# Shaping a minibinder for a Knr4/Smi1-like protein

An aromatic phenylalanine follows two acidic residues in one loop of our target, a Knr4/Smi1-like domain-containing protein from Mucilaginibacter. An 85-residue minibinder meets this loop and the surrounding surface with two helices. The structures here are predicted, and the verdicts on binding are computed from them rather than measured.

Target sequence: MEKWVTEAIELWKADGVKLNAGSSLKELEGVERRNGFKFPDDFKILYAHVNGFEDFDSRGFMLSLWSTGRIIEENDISMDCIMFADFSLSVCQYGFEKKTGRIFKAYTHFQQGGEYLTDSFREFIDLFNSESELLF

Starting binder: GKIERLLWKAEGRAAGVKKMIAYYRSLKKQSSGEAKKERARMFFVLETQLIFVDEEIAELRKLGADPGEYKNLLEVREELLEALA

Computed backbone of the complex, before any changes:
């Protein structure tokens, strides 16, 4: 298991988050086909070890990383993005833009369009784990 | 079906918002500048949650769901009003 994955899991467990067991490659590929999007390798590496948080659980009562089941529920093939995480039960959501693979944030109630965050899922996890002000 | 998915979401929202209210109340017991800033952020979050709660209640009513099946969502709505008062 890669060190950054181990460190993330240890941090989330220390926060009291309930974590789902890792997803199979077959399950991840099913989510990809359902949404017409290929997840980057670092996403698949993490999700092979932990399939997000238990649905609606969060770190510090705020940030949540979604299970594949929740990703399926919240997204479909017609969307330009695939959302995979949120702030405060979807006050803000984070996702990939399907055409570019870039990660952005969007406030779901106001529908003002997304704000670019990073090109890298691994870097997004660093922002997520540090509770960076860029996420809010 | 659609009602069952909405009830699943309603249960998750009710449980999560209840935790947020408890956190918000714990911040009110603290006097640091950092706690004051975090209280302001959480007030905005809770106001937004009230909108989501009201939207989910309205949708469940429109679809004819039994209020007893989303009682936790109804209860957390009242807790939100008290916390935001």
């Amino acid at each position: 298991m890669e060190k950054w994955v181990t460190e993330a899991i240890e941090l989330w467990k220390a926060d009291g988050v309930k974590l789902n067991a890792g997803s199979s490659l077959k399950e991840l590929e099913g989510v990809e086909r359902r949404n017409g999007f290929k997840f980057p390798d670092d996403f698949k590496i993490l999700y092979a070890h932990v399939n997000g948080f238990e649905d609606f659980d969060s770190r510090g009562f705020m940030l949540s990383l979604w299970s594949t089941g929740r990703i399926i529920e919240e997204n479909d093939i017609s969307m330009d993005c695939i959302m995979f995480a949120d702030f405060s039960l979807s006050v803000c959501q984070y996702g990939f833009e399907k055409k570019t693979g870039r990660i952005f944030k969007a406030y779901t109630h106001f529908q003002q369009g997304g704000e670019y965050l990073t090109d890298s899922f691994r870097e997004f996890i660093d922002l997520f784990n540090s509770e960076s002000e860029l996420l809010f | 079906g659609k009602i069952e998915r909405l009830l699943w979401k309603a249960e998750g929202r009710a449980a999560g918002v209840k935790k947020m209210i408890a956190y918000y109340r714990s911040l009110k017991k603290q006097s640091s500048g950092e706690a004051k800033k975090e209280r302001a952020r959480m007030f905005f979050v809770l106001e937004t949650q009230l909108i989501f709660v009201d939207e989910e209640i309205a949708e469940l009513r429109k679809l004819g769901a039994d209020p007893g099946e989303y009682k936790n969502l109804l209860e957390v709505r009242e807790e939100l009003l008290e916390a935001l008062a």

Every swap is made in the binder and judged against the baseline, the best design so far.

## Around the target's F56 loop

Is G12R/Q49R predicted to bind more strongly or more weakly than the baseline?

Result: Far more weakly. Previously, G12 in helix 1 grazes target F56, and Q49 in helix 2 hydrogen-bonds to the backbone of target S88. The variant yields no reliable pose, so crowding by either arginine is only a guess.

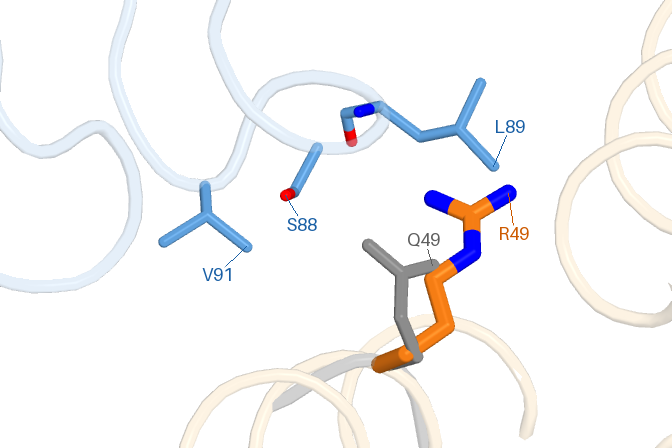
Q49R near target S88, L89 and V91, with the variant laid onto the earlier pose (old side chain gray, new orange, target residues blue). Here and below, any dashes link polar atoms that lie close in one sampled model; the text goes by what most predictions agree on, which may be fewer bonds.

Does G12A at least match the baseline in predicted binding?

Result: Yes, and far surpasses it, becoming the baseline. Alanine rests against target F56, which glycine only grazes, and binder R5 gains contacts with target D55 and F56. The methyl group probably fills a small gap while steadying the helix.

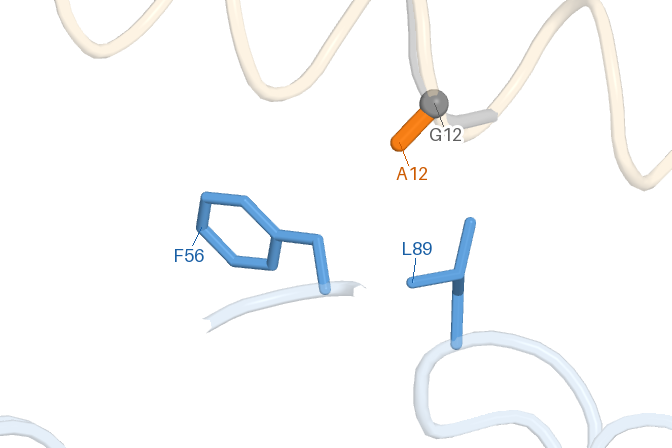
G12A beside target F56 and L89, with the old binder laid onto the new pose.

Should K9H be considered a predicted downgrade?

Result: Yes, a large one. Histidine keeps lysine's contact with target F56 and adds a hydrogen bond to target E73, but binder R5 loses its hold on D55 and F56. The ring may unsettle that neighbor.

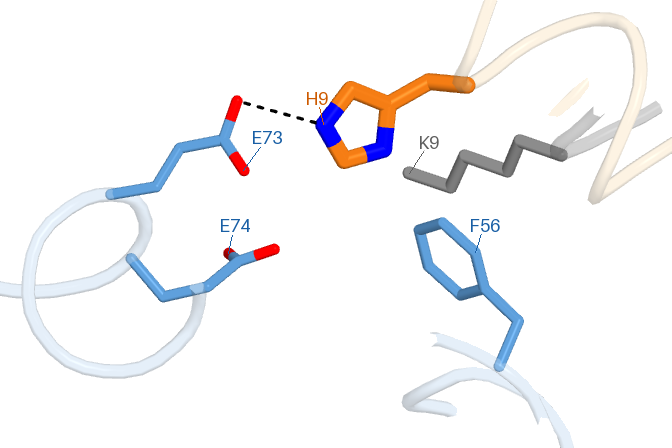
K9H with target F56, E73 and E74.

Consider R5K. Does it raise, lower or preserve predicted binding?

Result: It lowers it sharply. Arginine in helix 1 forms salt bridges with target D55 and E73 while lying against F56. Here lysine keeps only the E73 bridge, so positive charge alone seems not to guarantee the full set.

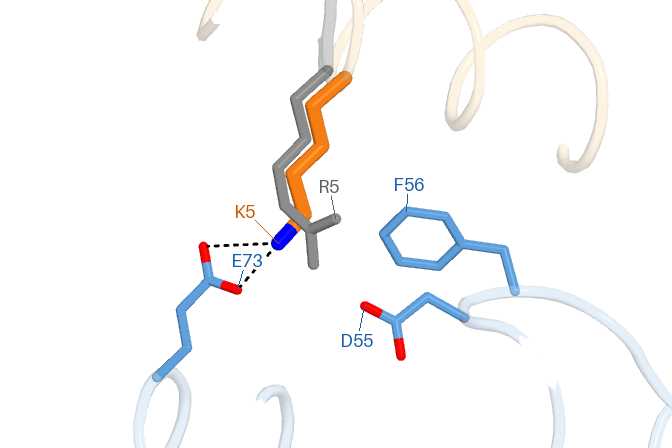
R5K with target D55, F56 and E73.

Is modelled binding tighter or looser after R5L/Q49T?

Result: Much looser. Leucine forms no salt bridges and only brushes target F56. Threonine drops glutamine's hydrogen bonds to target S88 and scarcely reaches V91. Either loss could be responsible.

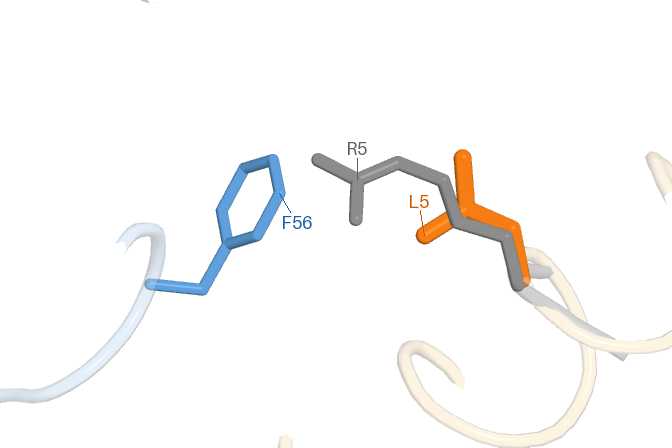
R5L beside target F56, with the old binder laid onto the new pose.

Is K9R/Y23R a stronger or weaker binder in the prediction?

Result: Stronger, and it becomes the baseline. In helix 1, position 9 still lies against target F56 and position 23 against target F61. Binder R5 adds packing on target E73, but the contacts hardly explain the gain.

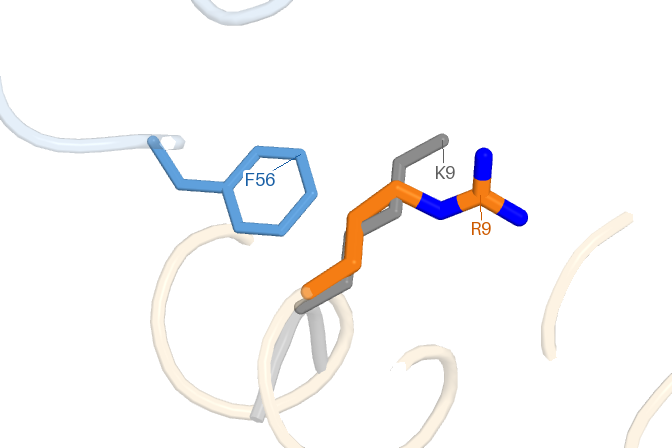
K9R beside target F56.

Is R9K expected to bind at least as well as the baseline?

Result: Yes, it about matches it, and the baseline keeps R9. Both long side chains lean on target F56. Because this reversal leaves Y23R in place, that swap probably supplied the previous gain.

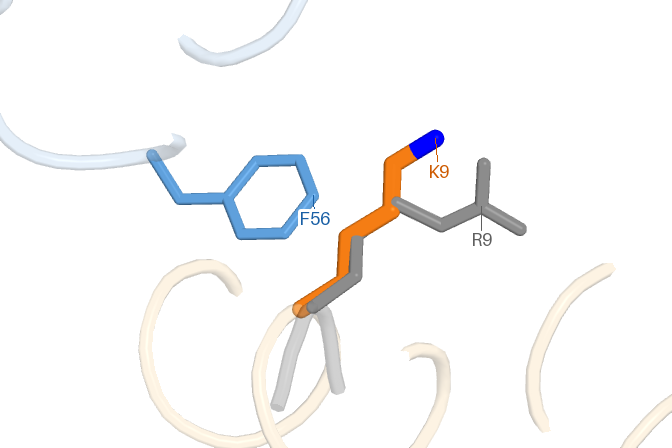
R9K beside target F56.

## The target's H109 patch and the opposite helix

Does the prediction make T48W a downgrade?

Result: Yes. From helix 2, tryptophan touches target V91, H109 and F110, just as threonine does, while binder M20 loses target F87 and binder V45 loses V91. The bulky ring may push nearby surfaces apart.

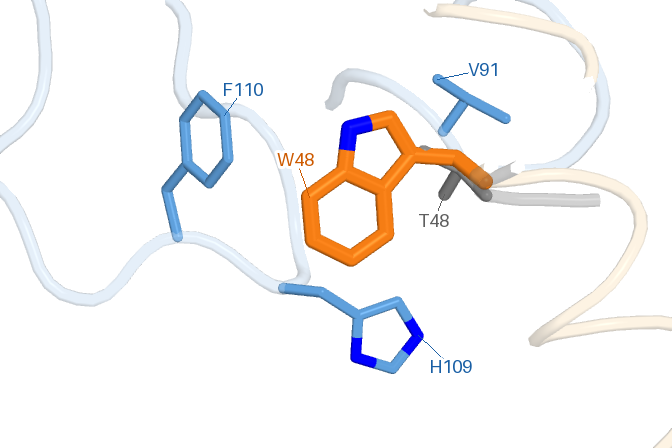
T48W with target V91, H109 and F110.

Does W8Y raise, lower or preserve modelled binding?

Result: It roughly preserves it, and W8 stays. Tryptophan in helix 1 covers target E54, D55 and F56. Tyrosine gives up D55 but keeps F56 and hydrogen-bonds to E54, apparently an even trade.

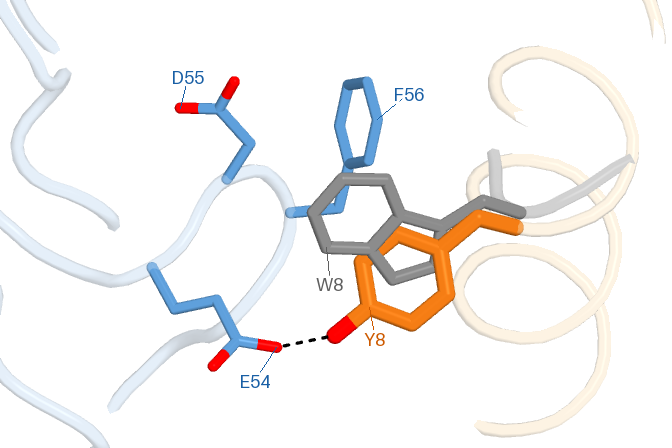
W8Y with target E54, D55 and F56.

Should we expect tighter or looser binding after R5E/F44W?

Result: Far looser. Glutamate makes no lasting target contact, plausibly repelled by the acidic D55 and E73 that arginine pairs with. In helix 2, tryptophan keeps target F110 but loses Y107. The two effects cannot be separated.

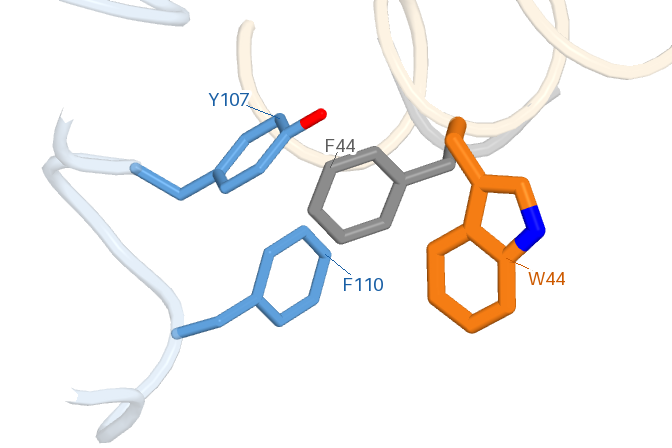
F44W with target Y107 and F110.

Which describes T48S in the model, a stronger binder or a weaker one?

Result: A stronger one, and the new baseline. Serine gives up target F110, stays against V91 and H109, and gains a hydrogen bond to H109. Shedding threonine's methyl group may let the hydroxyl turn toward the histidine.

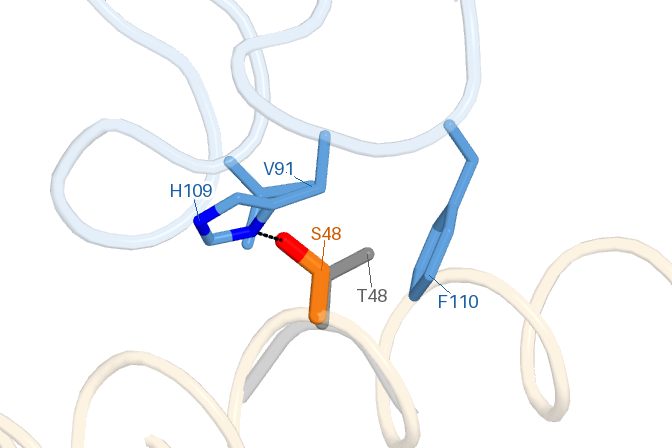
T48S with target V91, H109 and F110.

Does R13M clear the baseline's bar for predicted binding?

Result: No, it falls far short. Methionine in helix 1 still touches target L89 but cannot supply arginine's hydrogen bond to that residue's backbone. Binder M20, R41 and V45 also lose contacts, suggesting that this bond helps seat both helices.

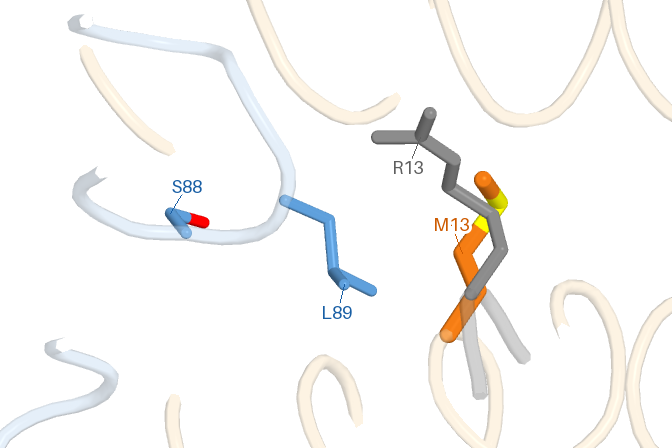
R13M with target S88 and L89.

Would M20G/S48V count as a predicted downgrade?

Result: Yes. Methionine in helix 1 nestles among target F61, M62 and F87, where glycine makes no stable contact. Valine reaches target F110 but lacks the hydroxyl that bonds to H109. Both losses may contribute.

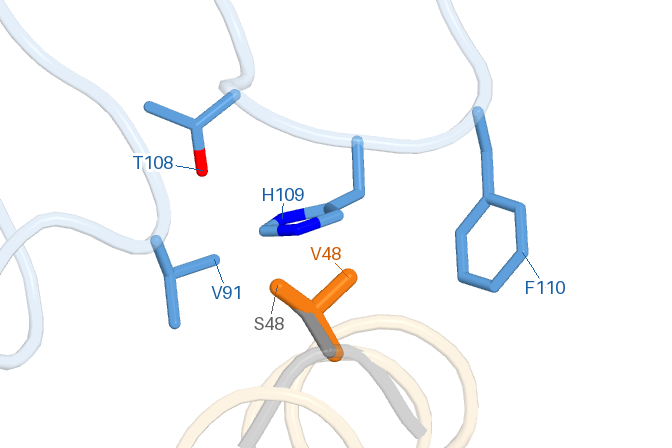
S48V with target V91, T108, H109 and F110.

What does R5K/W8K do to computed binding?

Result: It roughly preserves it, so the baseline stands. This time K5 bridges both target D55 and E73 and touches F56. K8 keeps F56, drops D55 and forms a salt bridge with target E54. Lysine can therefore serve at position 5, though W8K and the swaps adopted since R5K was tried alone are all possible reasons.

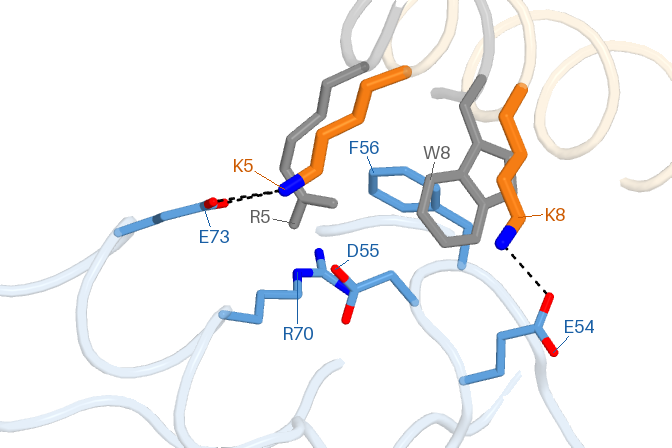
R5K/W8K with target E54, D55, F56, R70 and E73.

## Around the target's F61, F87 and F136

Is predicted binding tighter or looser with R23I?

Result: Neither, really, and R23 stays. Isoleucine lies against target F61 as arginine does, although binder A12 slips off target F56. Position 23 seems not to need a charge, so the earlier gain may have come from removing tyrosine.

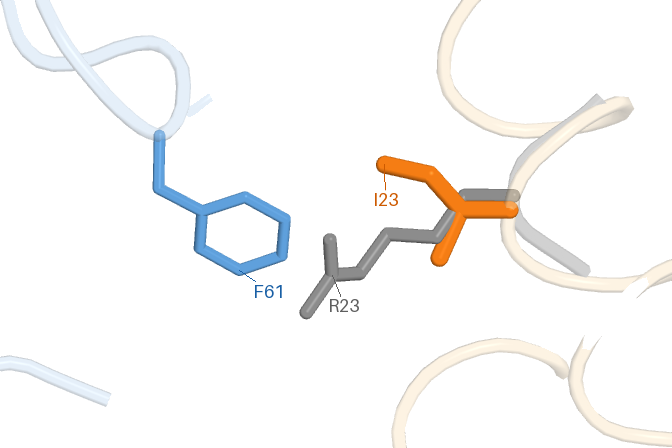
R23I beside target F61.

Is R41K expected to be a stronger binder or a weaker one?

Result: Neither; it is about equivalent, and R41 stays. Lysine in helix 2 loses arginine's salt bridge with target E133 and only skims F136. These contacts appear to contribute little.

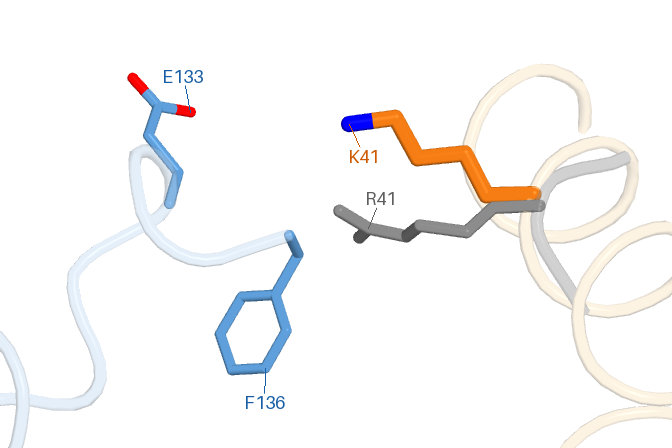
R41K with target E133 and F136.

Does F44I/V45G hold up to the baseline in predicted binding?

Result: No, it falls short. Isoleucine keeps target F110 but loses Y107, while glycine loses target F87 and hardly meets V91. Thinner hydrophobic packing is a likely cause, and glycine may also loosen helix 2, but neither swap is tested alone.

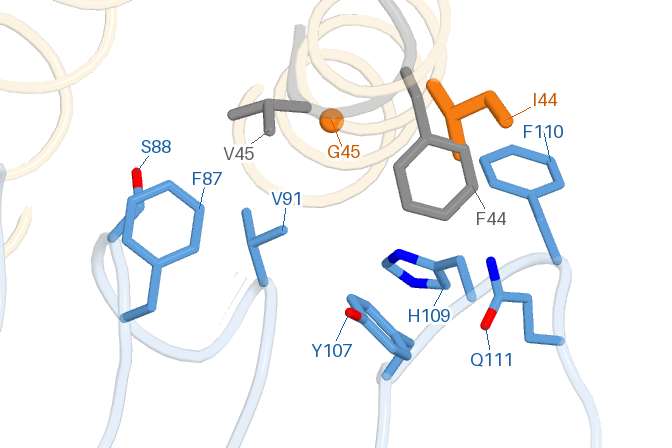
F44I/V45G with target F87, S88, V91, Y107, H109, F110 and Q111.

## The whole interface

The best design carries K9R/G12A/Y23R/T48S. It has a confidently modelled interface and is predicted to bind far better than the start.

Final binder: GKIERLLWRAEARAAGVKKMIARYRSLKKQSSGEAKKERARMFFVLESQLIFVDEEIAELRKLGADPGEYKNLLEVREELLEALA

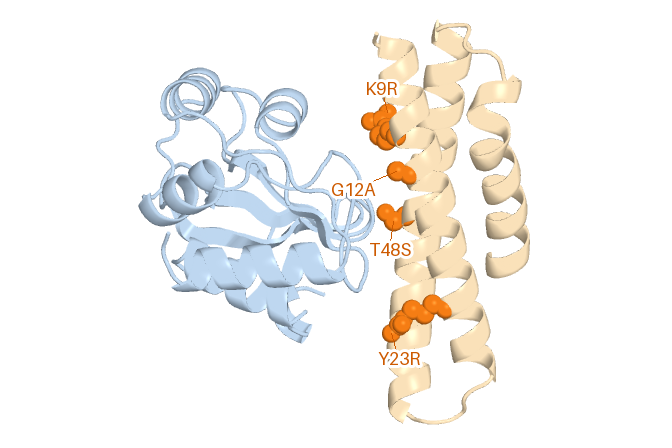
The final complex, with the target pale blue, the binder pale orange and side chains that differ from the start as orange spheres.

On helix 1, the predictions favor alanine at position 12 against target F56, arginine at 13 for the backbone of target L89, and a positive residue at 5 that reaches both target D55 and E73. Arginine does this more dependably than lysine. Position 9 accepts either, while positions 8 and 23 tolerate some variety.

On helix 2, they favor a small hydroxyl at 48 for target H109, and position 41 accepts arginine or lysine. Paired swaps suggest, less firmly, keeping binder Q49 for target S88, and binder M20, F44 and V45 for the hydrophobic surface around target F61, F87, V91 and Y107.

The predictions disfavor histidine at 9, glycine at 12, methionine at 13 and tryptophan at 48. With the same caution about paired swaps, they also argue against leucine or glutamate at 5, arginines at both 12 and 49, and glycine at 20 or 45.